Swapping side chains on a nanobody against a cyclophilin-like domain

The surface this nanobody covers is a patch of strands and loops, mixing aromatic and charged residues, on a cyclophilin-like domain-containing protein from Alteromonadales. Every structure here is a prediction, and every outcome is inferred from those structures, with nothing measured.

Target sequence: MLVIQVGEHTLTADFADNSSAAALQQKLQQGPVTIDMRDYGGMEKVGDLGFTLPRNDEQMDTEAGDIILYLGKAFVIYYDHNSWSLTRLARVNNVSAAEMKRILTGQQLSVTLSLAE

Starting nanobody: QVQLQESGGGLVQPGGSLRLSCAASGDLGSDYSMGWYRQSPGKQRELVATIYDDGSTNHVYSVKGRFTISRENAKNAWYLQMNSLKPEDTGVYYCHARLLFKPSSWGQGTQVTVSS

Computed backbone of the complex, before any changes:
Amino acid sequence: MLVIQVGEHTLTADFADNSSAAALQQKLQQGPVTIDMRDYGGMEKVGDLGFTLPRNDEQMDTEAGDIILYLGKAFVIYYDHNSWSLTRLARVNNVSAAEMKRILTGQQLSVTLSLAE
Amino acid sequence: QVQLQESGGGLVQPGGSLRLSCAASGDLGSDYSMGWYRQSPGKQRELVATIYDDGSTNHVYSVKGRFTISRENAKNAWYLQMNSLKPEDTGVYYCHARLLFKPSSWGQGTQVTVSS
Repeated sequence: MLVIQVGEHTLTADFADNSSAAALQQKLQQGPVTIDMRDYGGMEKVGDLGFTLPRNDEQMDTEAGDIILYLGKAFVIYYDHNSWSLTRLARVNNVSAAEMKRILTGQQLSVTLSLAE
Repeated sequence: QVQLQESGGGLVQPGGSLRLSCAASGDLGSDYSMGWYRQSPGKQRELVATIYDDGSTNHVYSVKGRFTISRENAKNAWYLQMNSLKPEDTGVYYCHARLLFKPSSWGQGTQVTVSS
């Protein structure tokens, strides 16, 4: 299970069943990853993952809690709706859409990715 | 700052074809994807098709087999070939560039009307 630490908030997410999510999990077995994220369009946070993952792009309509890989390099947390061809990494399972929006609205956030024990 | 400009819209009969163009003025960089949205009267914009940096494409179900997105790298231009047009394809068509770590760009739109 993916753990995303956002300030004092802890998000947990279920990994998608694809090679992109599996590769992220393998990277996180080597240690946590910290990403500086910026807001795009009032719907998503985007940051540089720092490494490249395999892509599994599909047409999708996002919702709050979707964890996305863009162009194999960008880590994306959605807190509202968007439509694009994207790679699903995980789905947040412990907070509501409204809470996601409250936690993630703003200019910049630093997040730390890790695996649950 | 990148500016996008759509062209090629117009009035066409059902069953007809149009080719939309999107031209970029400015540097998109090396990592981006490009897409076409449309907005029918009284509805939100909907994605129609995307094209990625490696040339791969995706089309939404309602246009699959009829529309084809493409690009011409040398001209910094992208196209939407629309065949077998239906009245429900009527709307304003927008090109959109989603950059990797920079703000996205939108065009101003071009009107497509499919009517007898």

Residues are numbered sequentially along each chain, without an antibody numbering scheme. All swaps are in the binder. Each mutant is built on and compared with the working design, the best so far.

Q: What does Y32→P do in CDR1?

A: The calculation strongly disfavors it, finding no reliable binding pose. Y32 only grazes target Y70 and L71, so proline may act by distorting the loop's backbone.

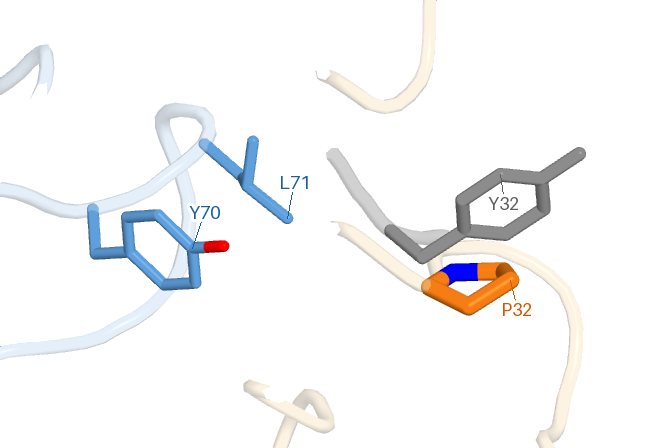
Y32→P beside target Y70 and L71, with old side chains gray, new ones orange and target residues blue. Here and below, any dashes link polar atoms that lie close in one sampled model; some don't hold up in repeat predictions, and the text doesn't count them.

Q: What about S33→G in CDR1 with T50→V in CDR2?

A: The pair is favored and becomes the working design. Glycine keeps the backbone hydrogen bond to target Y70 but gives up serine's other bonds and packing with target Y70 and W84. Valine, like threonine, rests against target W84 and S85, and its nonpolar tip may suit the tryptophan better. Neither swap is tested alone.

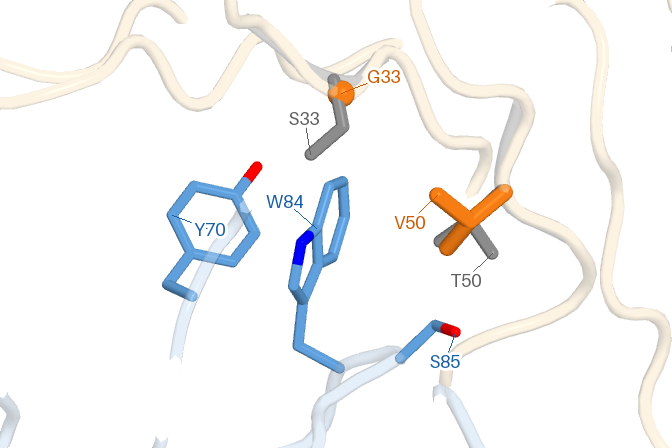
S33→G and T50→V with target Y70, W84 and S85.

Q: How do D31→R and Y32→M in CDR1 fare with R98→L in CDR3?

A: They are heavily disfavored, and no dependable pose emerges. D31 loses the charge that pairs with target K73. Leucine cannot reproduce R98's salt bridge to target E44 or its hydrogen bond to target Y78. This mutant cannot separate the three effects.

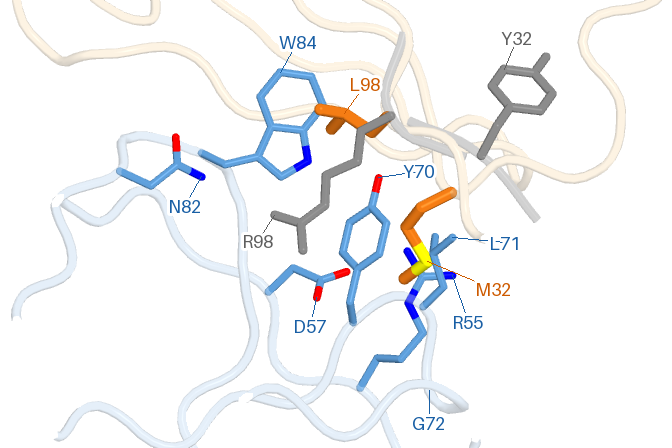
R98→L and Y32→M overlaid on the earlier pose, near target Y70, L71 and W84.

Q: What happens with Y32→W?

A: The calculation is indifferent, so the working design stands. Tryptophan brushes target Y70 and L71 as lightly as tyrosine does, while binder F101 loses its backbone hydrogen bond to target Y40.

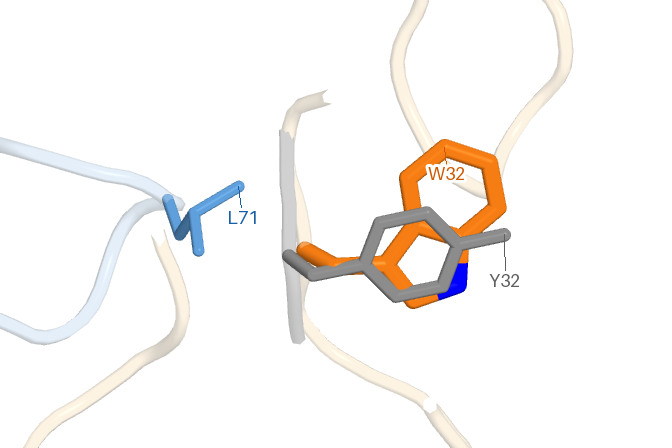
Y32→W beside target L71.

Q: And S56→T in CDR2 with R98→V?

A: This mutant is strongly disfavored and has no trustworthy pose. S56 makes no lasting target contact, so suspicion falls on valine, which is uncharged and much shorter than the arginine that reaches target E44.

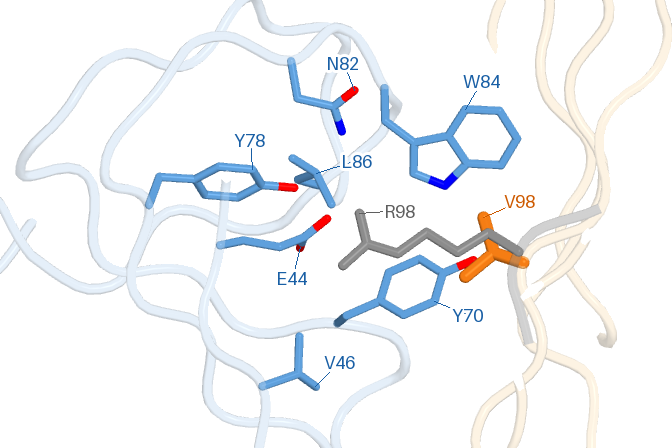
R98→V overlaid on the earlier pose, near target E44, Y70, Y78 and W84.

Q: Where does Y32→F lead?

A: To a mutant the calculation disfavors. The ring still just skims target Y70 and L71, and binder R98 gains packing against target Y40. Binder F101 loses its bond to target Y40, but it does so with tryptophan too, so the contacts leave the difference unexplained.

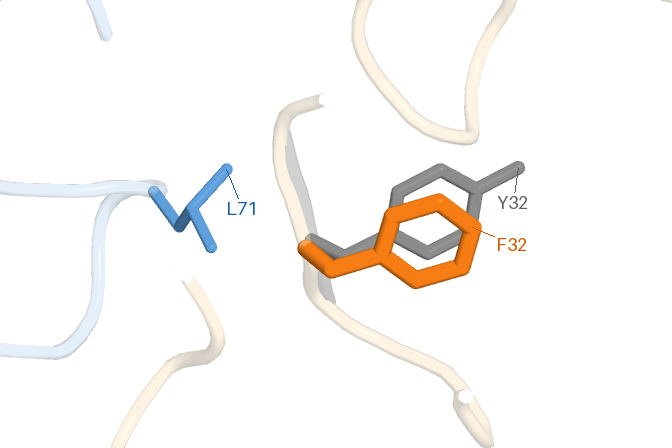
Y32→F beside target L71.

Q: What comes of Y52→D in CDR2 with K102→L in CDR3?

A: The combination is disfavored. Y52 lies against target R55, D57, Y70, L71 and S85, and hydrogen bonds to the last. Aspartate trades this for a salt bridge to target R55 while sitting near the like charge of target D57, probably a poor exchange. L102 keeps lysine's backbone bond to target Y40.

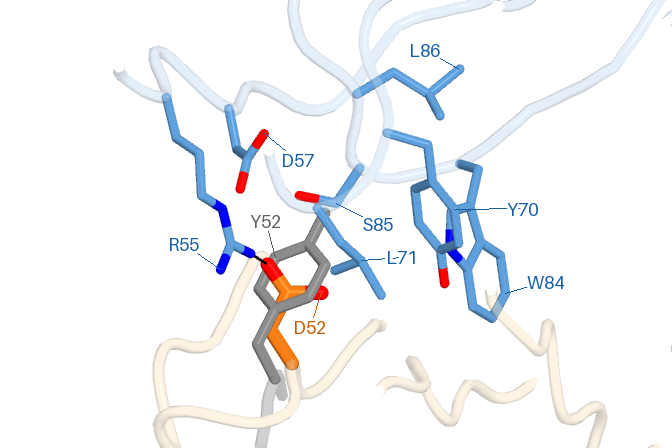
Y52→D among target R55, D57, L71 and S85.

Q: How about Y52→R with P103→E in CDR3?

A: The calculation disfavors these by a wide margin. Arginine retains only a hydrogen bond to target S85, and glutamate loses proline's faint touch on target Y40. Binder D54 also loses its salt bridge to target R55. Lost packing at 52 is a plausible cause, though releasing the proline could also unsettle CDR3.

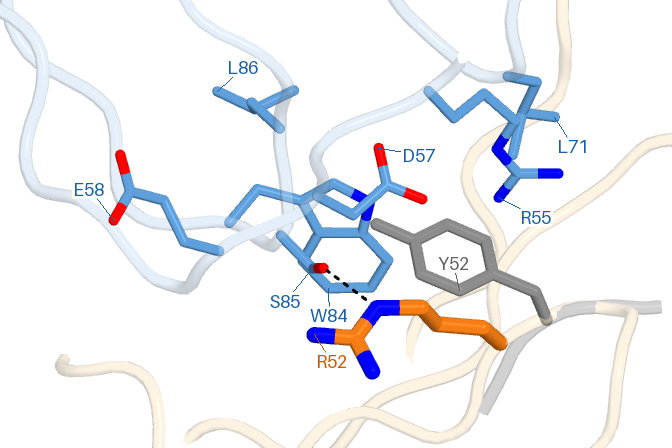
Y52→R among target R55, D57, L71 and S85.

Q: What is the effect of V50→I with F101→I in CDR3?

A: Together they are disfavored. I50 meets the same target W84 and S85. I101 keeps target G47 and D48, leaves V46 and A74, and moves its backbone bond from target Y40 to R38, which it also lies against. Either branched side chain may fit less well.

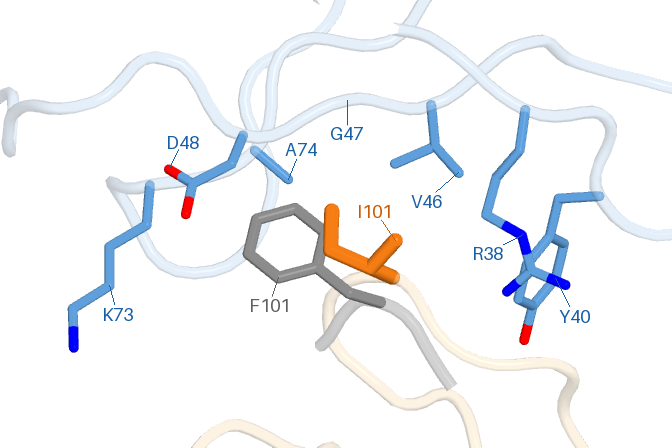
F101→I near target R38, Y40, V46, G47 and D48.

Q: What follows from G33→D with L99→G in CDR3?

A: The mutant is sharply disfavored, with no credible pose. Aspartate may crowd the spot where G33's backbone bonds to target Y70. L99 hardly meets that tyrosine, but glycine could loosen CDR3.

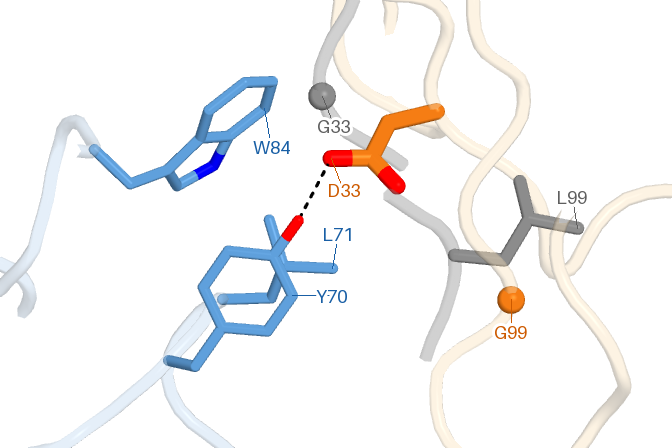
G33→D and L99→G near target Y70, L71 and W84.

Q: What do Y52→L, L100→I and F101→L do together?

A: The calculation favors them, and all three carry forward. L52 gives up tyrosine's hydrogen bonds but keeps packing against target D57, L71 and S85, while binder D53 gains a salt bridge to target R55. In CDR3, I100 keeps target L71, K73 and A74 but leaves Y70. L101 covers target V46, G47 and D48, and its backbone bond shifts from target Y40 to R38. No single swap can claim the gain.

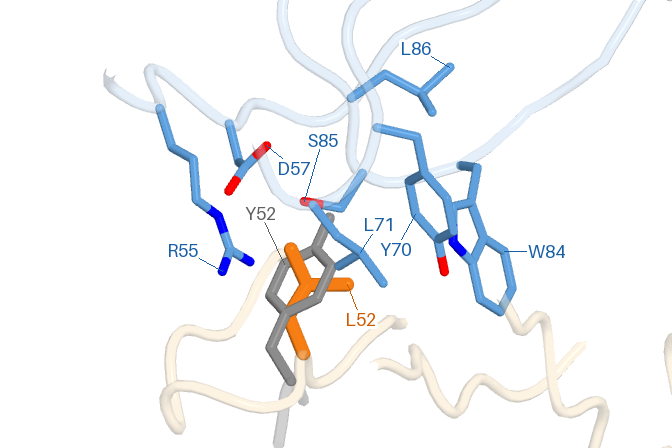
Y52→L among target R55, D57, L71 and S85.

Q: How does N58→P fare in CDR2?

A: It is disfavored. N58 hydrogen bonds to target S85 and the backbone of target Q59, and also touches target E58. Proline keeps only packing against target S85, so the missing polar contacts are a likely cost.

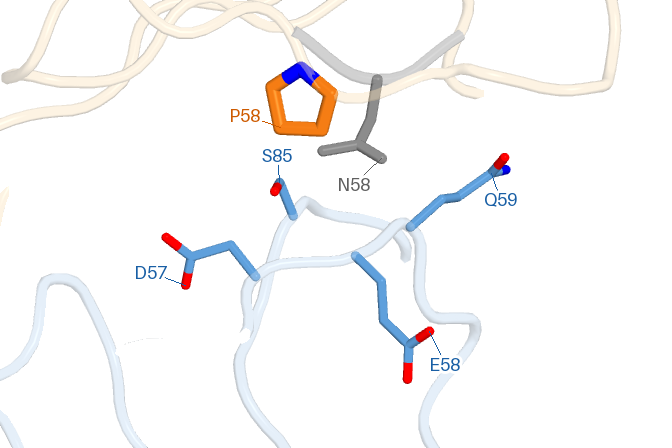
N58→P near target E58, Q59 and S85.

Q: What does I100→L do?

A: The calculation favors this return to leucine, which joins the working design. Both isomers touch target L71, K73 and A74, and binder N58 even loses its bond to target Q59. The contacts do not explain the gain, though leucine's shape may fit more easily.

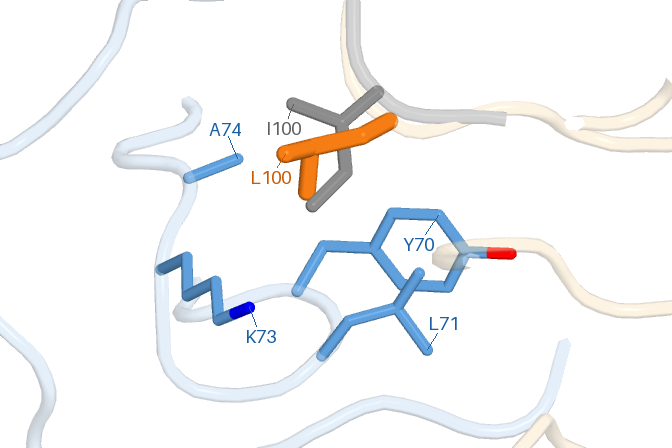
I100→L against target L71, K73 and A74.

Q: What about R98→L alone?

A: It is strongly disfavored, leaving no reliable pose. Arginine pairs with target E44, hydrogen bonds to target Y78 and lies against target Y70 and W84. Leucine offers neither its charge nor its reach, and this loss could account for the earlier mutants lacking R98.

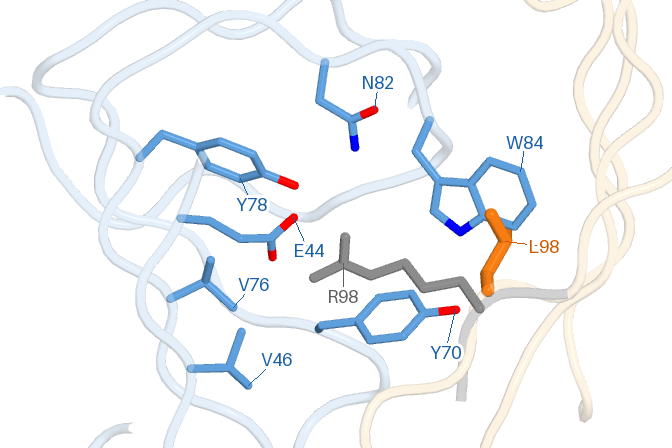
R98→L overlaid on the earlier pose, near target E44, Y70, Y78 and W84.

Q: How does Y32→W do alongside L100→W?

A: The pair is favored, and both swaps are kept. W32 still only grazes the target. W100 keeps target K73 and A74, leaves L71, spreads onto V46, D48 and Y70, and bonds through its backbone to target R38. Binder L101 withdraws from target G47 and D48, while the backbones of binder L99 and S104 gain bonds to target Y40. Since Y32→W alone was neutral in an earlier design, the broad ring at 100 is the likelier cause.

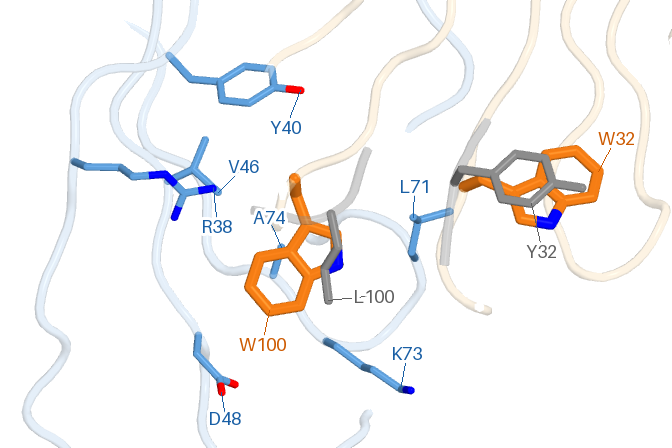
L100→W and Y32→W with target R38, V46, D48, K73 and A74.

Q: What happens with R98→E and P103→V?

A: The calculation heavily disfavors them and settles on no convincing pose. Glutamate would put a negative charge by target E44, arginine's salt-bridge partner. P103 barely reaches target Y40, making the charge reversal the stronger suspect.

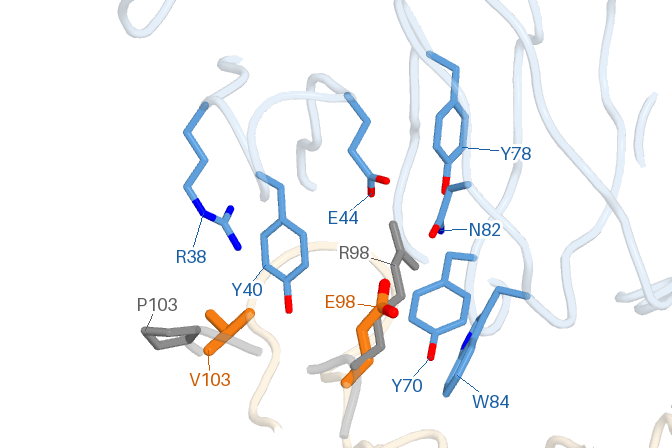
R98→E and P103→V overlaid on the earlier pose, near target Y40, E44 and W84.

The best design overall carries Y32→W, S33→G, T50→V, Y52→L, L100→W and F101→L. The calculation favors it greatly over the start and predicts its interface with confidence.

Final nanobody: QVQLQESGGGLVQPGGSLRLSCAASGDLGSDWGMGWYRQSPGKQRELVAVILDDGSTNHVYSVKGRFTISRENAKNAWYLQMNSLKPEDTGVYYCHARLWLKPSSWGQGTQVTVSS

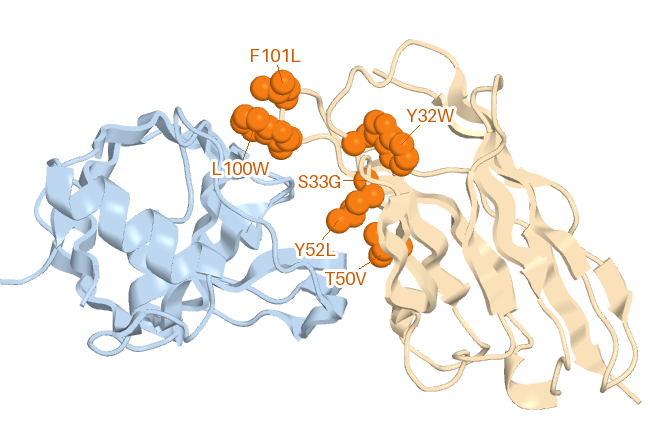
The final complex, with the target pale blue, the binder pale orange and side chains that differ from the start as orange spheres.

The predictions favor a binder that keeps arginine at 98, paired with target E44 and lying against target Y40, Y70 and W84. Binder Y37, L47, V50 and H96 also surround target W84. Glycine at 33 suffices for the backbone bond to target Y70, and a large aromatic at 100 appears to suit the patch from target V46 to A74, with CDR3's backbone bonding to target R38 and Y40.

The favored designs place an uncharged packing residue at 52, asparagine at 58 to bond with target S85, and aspartates at 31, 53 and 54 facing target K73 and R55. The predictions argue against replacing R98, against proline at 32 or 58, and against phenylalanine at 32. Charges at 33 or 52 also look unwelcome, though they are tested only alongside other swaps.